# Remodelling a minibinder against an Alloalcanivorax HIRAN domain protein

The target was a HIRAN domain-containing protein from Alloalcanivorax, possibly a single domain of it.

Target sequence: MLFRKKAKKIYHEAQIRAGGEFDIDVVGESHYQDNLEIVASESGRGRDDDLQAWVVPEPDNPHDKNACAIYIHDLKVGYLRRQNAKEFKELIKLLDLDKYSKVGVKARLVGGTNNKPSFGVILDMPALDSLD

Starting minibinder, 79 residues: MKIKIKYFTVEIKYYKLDKNGKLVLVIEIYPIKRVVITFKDGRIEIIYFILQKKEKFIFKDGKVKIKVEEKVKTKSFKL

The two are predicted to dock like this:
Amino acid sequence: MLFRKKAKKIYHEAQIRAGGEFDIDVVGESHYQDNLEIVASESGRGRDDDLQAWVVPEPDNPHDKNACAIYIHDLKVGYLRRQNAKEFKELIKLLDLDKYSKVGVKARLVGGTNNKPSFGVILDMPALDSLD
Amino acid sequence: MKIKIKYFTVEIKYYKLDKNGKLVLVIEIYPIKRVVITFKDGRIEIIYFILQKKEKFIFKDGKVKIKVEEKVKTKSFKL
Repeated sequence: MLFRKKAKKIYHEAQIRAGGEFDIDVVGESHYQDNLEIVASESGRGRDDDLQAWVVPEPDNPHDKNACAIYIHDLKVGYLRRQNAKEFKELIKLLDLDKYSKVGVKARLVGGTNNKPSFGVILDMPALDSLD
Repeated sequence: MKIKIKYFTVEIKYYKLDKNGKLVLVIEIYPIKRVVITFKDGRIEIIYFILQKKEKFIFKDGKVKIKVEEKVKTKSFKL
């Protein structure tokens, strides 16, 4: 089928925009500190700037088929908590987003200071926080 | 019983060609009211109230036509 790829171009982009609370922790970030150092250095000036993150489902994850990874600057930096991954999958179903390989969300880095040398990531998204 | 409400929006953009070969940009906007109910026994129920807004930008012959459509849904689920 020599010409099927030229029939039309479809560009799919999905973005979550929430209230700017940045209260949702990314988990597993302790395993991605080298990546987070790169993210921090590439963010440069304005460390408090909002970062573009991507939520990426991992249906082939051998430990949890509901796992949703978090990427910043094309680097994995952690995962959503399990309950938040479950809710995200429901949102995917409701809005027919399963054909998207990733969904955008705003993020911020925390830590990486003398008092807290390891980095963390907080998200601005509709999810259960650590107090729930 | 505890109730928390959070508003958020999902925005989806894509291009397509219609049956006549016209280029169409579609922007789907979903403002969502998220209601989380936490019961004394620890059960959590989440309710979404969803507004869908579609803005279609039809590009042909150097002109742009804009069309807007809206509808409302409600969905609930338990974690």

The site combined the target's strand from I10 to R17, a helical face bearing E87, L91, L94 and L95, and a loop around P126 and L128. The binder's first strand paired with the target's strand, while its second, third and sixth strands supplied side chains to the helix and loop.

All structures and outcomes here were computed, and no affinity was measured. A script chose the mutations, applying each set to the baseline, the best design up to that point.

## R34L and L79M

Judged against the baseline, the R34L/L79M variant's predicted hold on the target was much looser. Binder R34 had formed a salt bridge with target E87 and a hydrogen bond to the A127 backbone, neither possible for leucine. The binder's terminal L79 had rested on target E87 and L128. The variant could not be placed reliably, and either mutation might have been responsible.

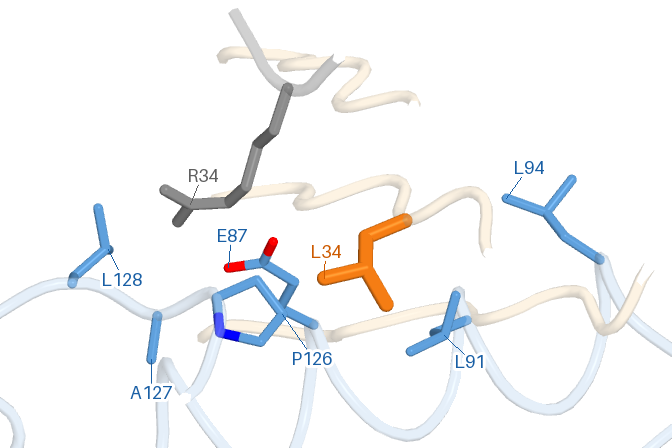
R34L overlaid on the earlier pose near target E87, P126 and A127, with the old side chain gray, the new one orange and target residues blue. In every panel, a dashed line is a polar contact in that particular model; the discussion ignores those that don't recur across predictions.

## Y15H and Y30V

The Y15H/Y30V variant, modelled in complex with the target, was seemingly no different as a binder. Binder Y15 had only grazed the target, whereas H15 made backbone hydrogen bonds with target I10 and Y11. Valine at binder position 30 still reached target L95. Losses elsewhere, including binder K6's salt bridge to target D23, may have offset the longer strand pairing.

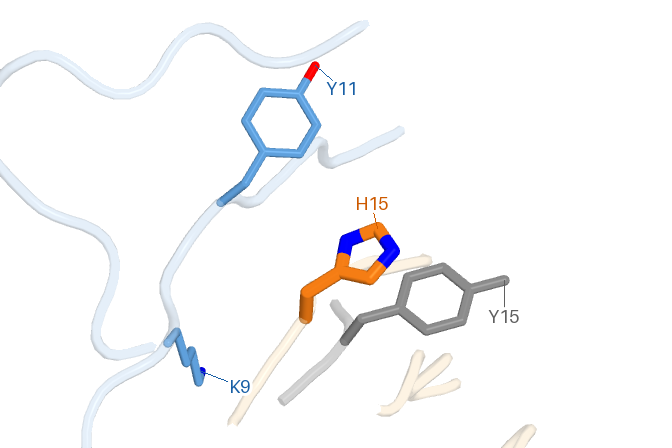
Y15H beside target K9 and Y11.

## I12Y and Y15F

Incorporating I12Y and Y15F was predicted to leave affinity about the same. Binder Y12 kept isoleucine's contacts with target L97 and Y100 and added A14 and L95, while F15 paired with the target's I10 backbone and leaned on H12. Binder F8 and Y30, however, slipped off target L91 and L95, respectively, so the packing appeared mainly to have been redistributed.

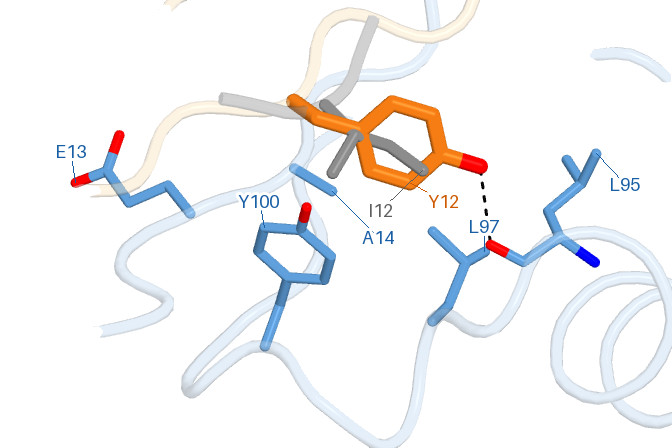
I12Y among target A14, L95, L97 and Y100.

## I32L and K75R

Against the baseline, the I32L/K75R variant's computed grip was far weaker. Binder I32 had sat at the fringe of target L91 and L95, and K75 had lain against target L94. Both substitutions were conservative, yet no dependable pose emerged, a result the old contacts did not explain.

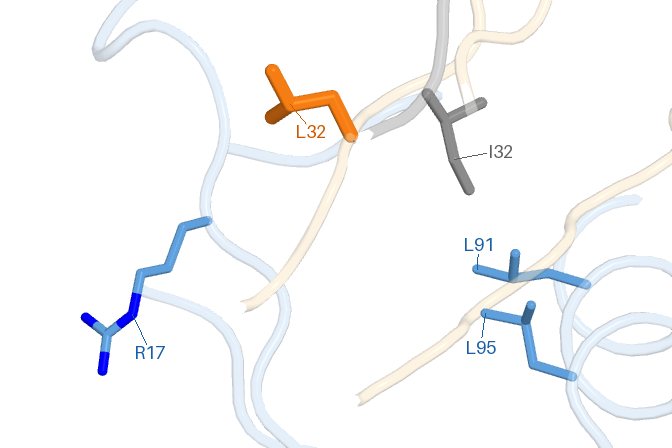
I32L overlaid on the earlier pose near target L91 and L95.

## L17R and I44V

Modelled with the target, the L17R/I44V variant seemed to bind about as well as the baseline. Binder position 17 stayed peripheral, and V44 settled against target L128, which isoleucine had only brushed. Binder K6 lost its hydrogen bond to the target's M125 backbone.

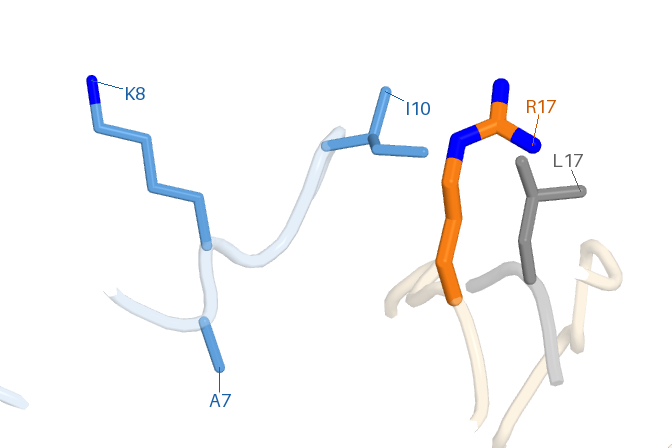
L17R near target A7, K8 and I10.

## V10L and K16I

Introducing V10L and K16I was predicted to reduce affinity sharply. Binder V10 had packed against target L91 and L95, while K16 had hardly reached target K8 and K9. Leucine is larger than valine and less inclined to form a strand, so it may have fitted poorly. Without a credible pose, that could not be separated from the effect of K16I.

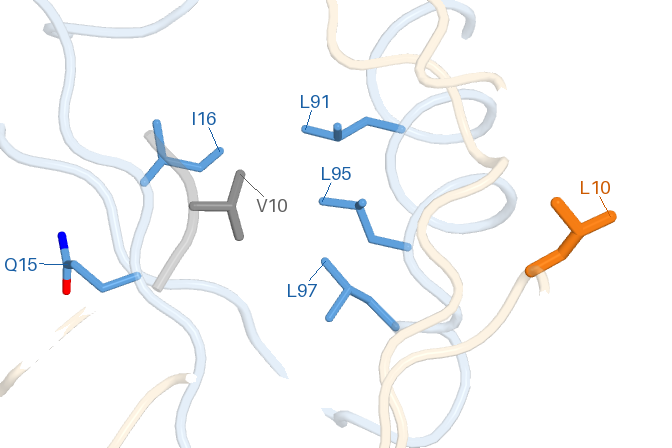
V10L overlaid on the earlier pose near target L91, L95 and L97.

## I12L and L17G

The I12L/L17G variant's predicted hold was much looser than the baseline's, and its placement was uncertain. Binder I12 had rested on target L97 and Y100, and L17 had made little contact. Size alone was an unlikely cause, since tyrosine had been accommodated at position 12. Leucine's shape may have been unsuitable, or glycine may have loosened the binder's strand.

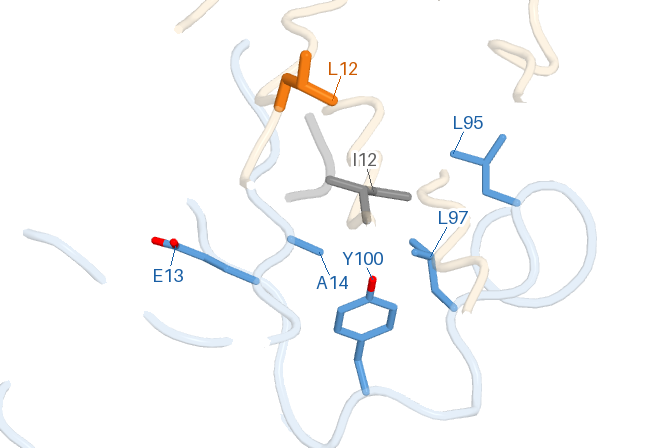
I12L overlaid on the earlier pose near target L97 and Y100.

## I12V and Y15T

The I12V/Y15T variant, modelled in the complex, was seemingly a stronger binder and became the baseline. Binder V12 gave up target Y100 but kept L97. T15 paired with the target's I10 backbone and both packed against and hydrogen-bonded to H12, while binder K73 gained a hydrogen bond to the target's L94 backbone.

Histidine and phenylalanine at position 15 had also paired with target I10 without an overall gain. The difference may have come from threonine's bond to target H12, or from the strand preference of the β-branched valine and threonine.

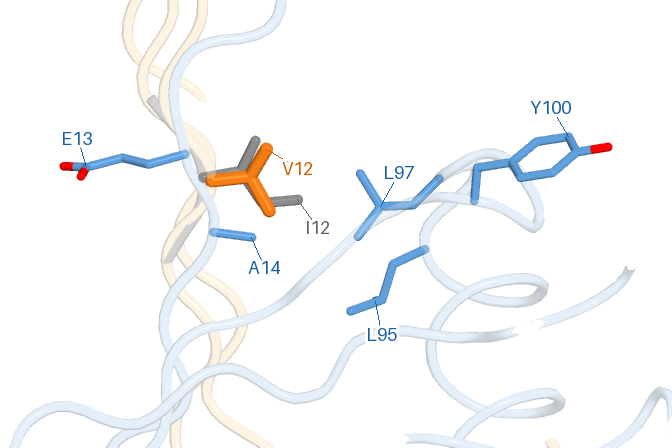
I12V among target A14, L95, L97 and Y100.

## K13N and Y14N

Incorporating K13N and Y14N was expected to lower affinity greatly. Binder K13 had paired with the backbone of target H12 and E13 and formed a salt bridge with E13, while Y14 had lain on target K9. No reliable pose remained. Asparagine favors strands poorly, so consecutive asparagines may have disrupted the pairing.

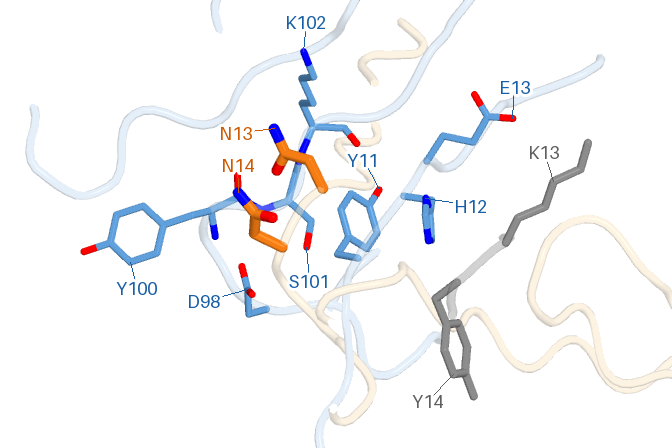
Y14N and K13N overlaid on the earlier pose near target Y11, H12 and E13.

## K13N, Y30L, R34K and I50V

Judged against the baseline, the K13N/Y30L/R34K/I50V variant's predicted hold was looser. Binder N13 kept the backbone pairing but lost the salt bridge to target E13, and K34 preserved the bridge to target E87. Binder L30 scarcely reached target L95, V50 left L94, and Y48 lost its contact with L91 and hydrogen bond to E87. Thinner coverage of the helix was a plausible cause.

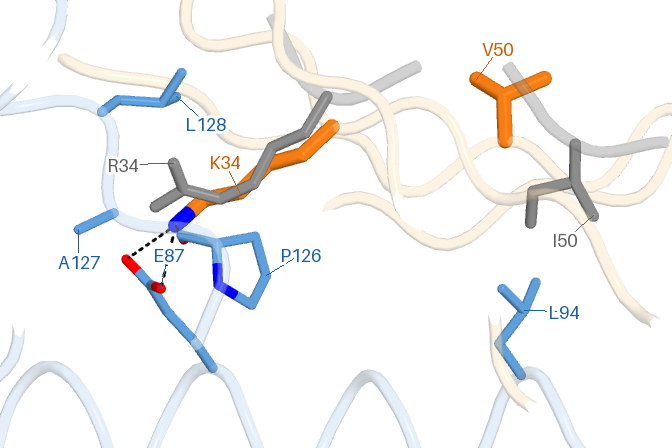
R34K and I50V with target E87, L94, P126 and L128.

## F8Q, K13L, Y14R and F77I

The modelled F8Q/K13L/Y14R/F77I variant was seemingly a far weaker binder. Binder F8 had nestled among target A18, L91 and P126, whereas glutamine offered only a hydrogen bond to the A18 backbone. Binder I77 retained target E87 and E90, but the strand slipped in register: L13 paired with target Q15, and R14 reached the target's L95 backbone. Losing the aromatic ring may have allowed the slip, although no mutation was isolated.

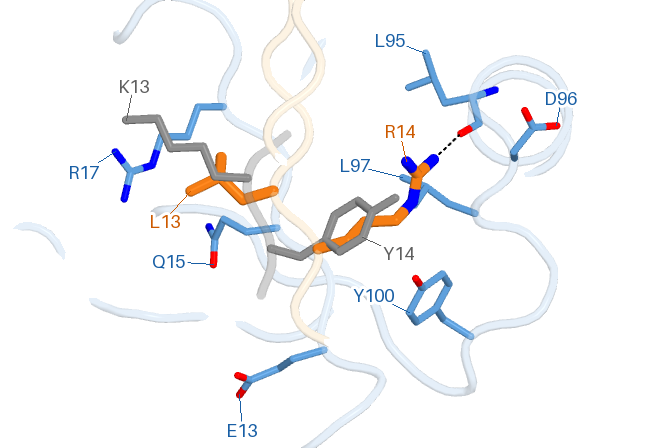
Y14R and K13L near target Q15, R17 and L95, with the old binder overlaid on the new pose.

## F8L, V10Q, L17D and R34N

Incorporating F8L, V10Q, L17D and R34N was predicted to cut affinity severely. Binder F8 lost its ring, V10 became polar beside target L95, and position 34 gave up the long side chain that had spanned target E87 and P126. Binder L17 had been peripheral. With no trustworthy pose, weaker hydrophobic packing remained an inference.

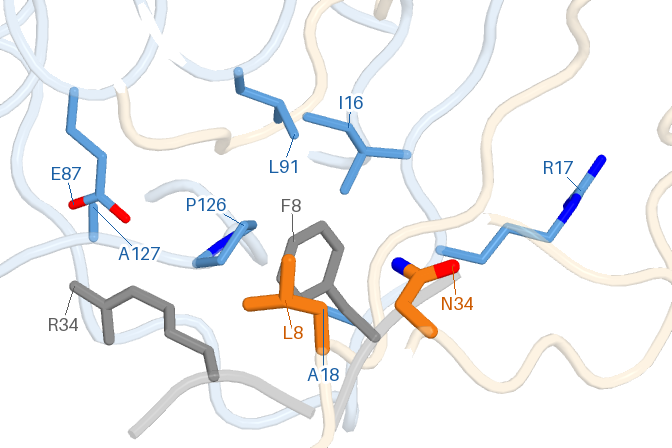
F8L and R34N overlaid on the earlier pose near target A18, E87, L91 and P126.

## T15Y and K16I

The T15Y/K16I variant's computed hold was much looser than the baseline's, with no convincing pose. Restoring tyrosine removed the binder threonine that had bonded to target H12. Tyrosine had been tolerated in the starting design, however, and K16I had now appeared in two large predicted losses. That cast suspicion on K16I, though binder K16's marginal contacts offered no explanation.

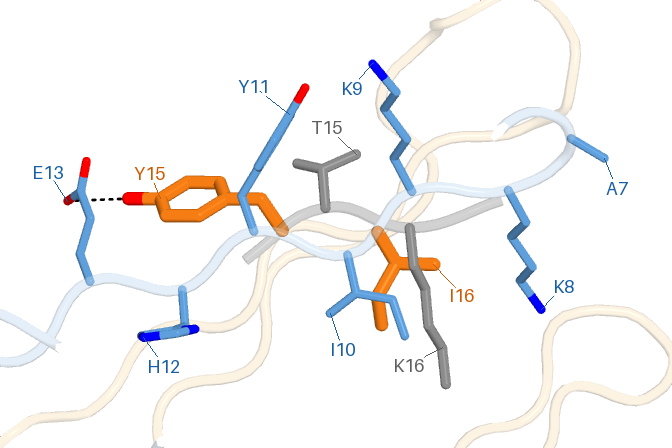
T15Y and K16I beside target K8, K9, I10 and H12.

## E11N and K73R

In the model, the E11N/K73R variant seemed neither a stronger nor a weaker binder. Binder N11 lost glutamate's salt bridge to target R17 but kept the backbone pairing with Q15. Binder R73, like lysine, bonded to the target's L94 backbone. The salt bridge appeared dispensable, though new packing along the strand may have compensated.

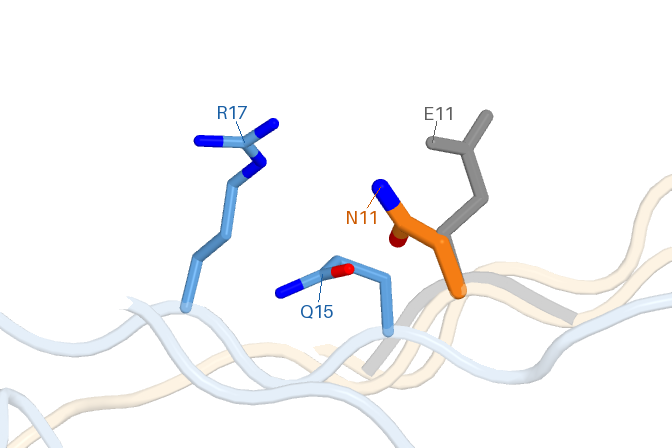
E11N beside target Q15 and R17.

## I5E, K6Q, R34M and K56I

Incorporating I5E, K6Q, R34M and K56I was predicted to boost affinity, and this variant became the baseline. Binder K6 had formed salt bridges with target E21 and D23. Q6 instead lay on target P126 and A127, taking over the hydrogen bond to the A127 backbone that binder R34 had supplied. M34 packed against target E87 and P126, and binder Y48 added a hydrogen bond to the target's E87 backbone.

Methionine's long, flexible chain may have suited this gap once glutamine supplied the loop hydrogen bond, support that the leucine, lysine and asparagine variants at position 34 had lacked. Binder positions 5 and 56 made no persistent target contact, but indirect contributions could not be excluded.

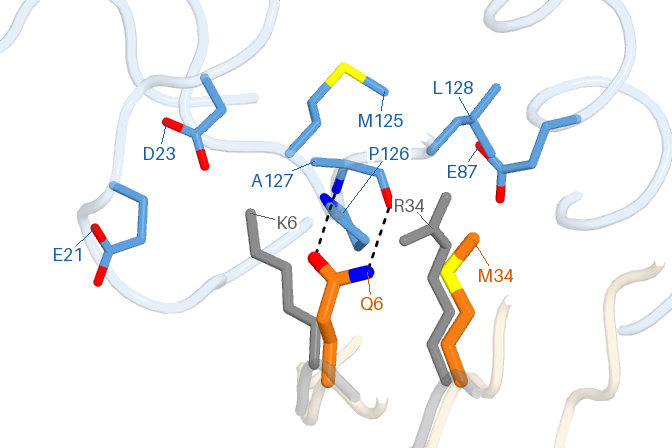
R34M and K6Q with target E21, D23, E87, P126 and A127.

## K4R, K13R, Y14M and I50V

Judged against the baseline, the K4R/K13R/Y14M/I50V variant's predicted hold was neither firmer nor looser, so it was not carried forward. Binder R4 gained a salt bridge to target D23, R13 stayed paired with target E13, and M14 lay on target I10 and H12 instead of K9. Binder V50 touched target L94 and L95, so its earlier loss of contact had evidently depended on context.

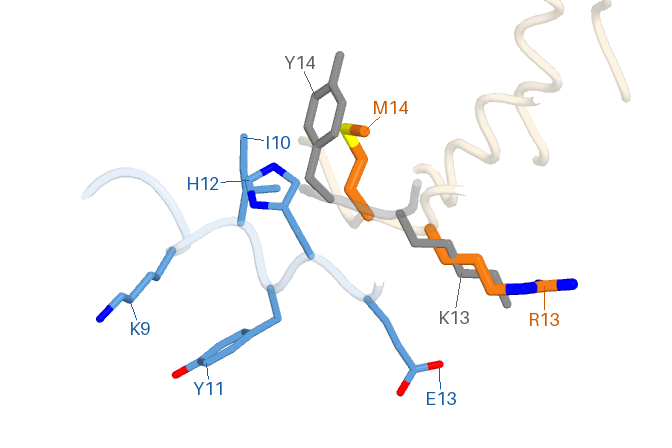
K13R and Y14M beside target K9, I10, H12 and E13.

## The final design and what the target wanted

The best design carried I5E, K6Q, I12V, Y15T, R34M and K56I. It had a confidently modelled interface and was predicted to bind more strongly than the starting design.

Final sequence: MKIKEQYFTVEVKYTKLDKNGKLVLVIEIYPIKMVVITFKDGRIEIIYFILQKKEIFIFKDGKVKIKVEEKVKTKSFKL

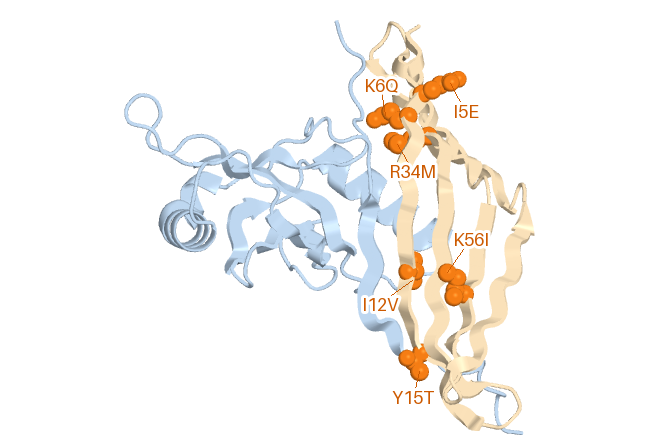
The final complex, with the target pale blue, the binder pale orange and side chains differing from the start as orange spheres.

The predictions favored a binder strand paired in register with target I10 to R17, through the backbone of binder positions 9, 11, 13 and 15. Along it they favored aromatic F8 against target A18, L91 and P126, compact V10 and V12 against target L95 and L97, and the small, polar T15 at target H12.

Across the helix, the preferred design kept binder Y48 bonded to target E87 and packed on L91 and L94, supported by nonpolar contacts from binder Y30, I46, I50, F77 and L79. At the target's P126 and A127, the predictions favored binder Q6 as a hydrogen-bond donor together with a long, uncharged M34. Individual salt bridges appeared to matter less than strand pairing and close packing.

The predictions argued against replacing binder F8 or V10, putting asparagine at position 13 or isoleucine at 16, and assuming that conservative swaps such as I12L or I32L were safe. Every mutation was made alongside others, so these preferences were best supported as combinations.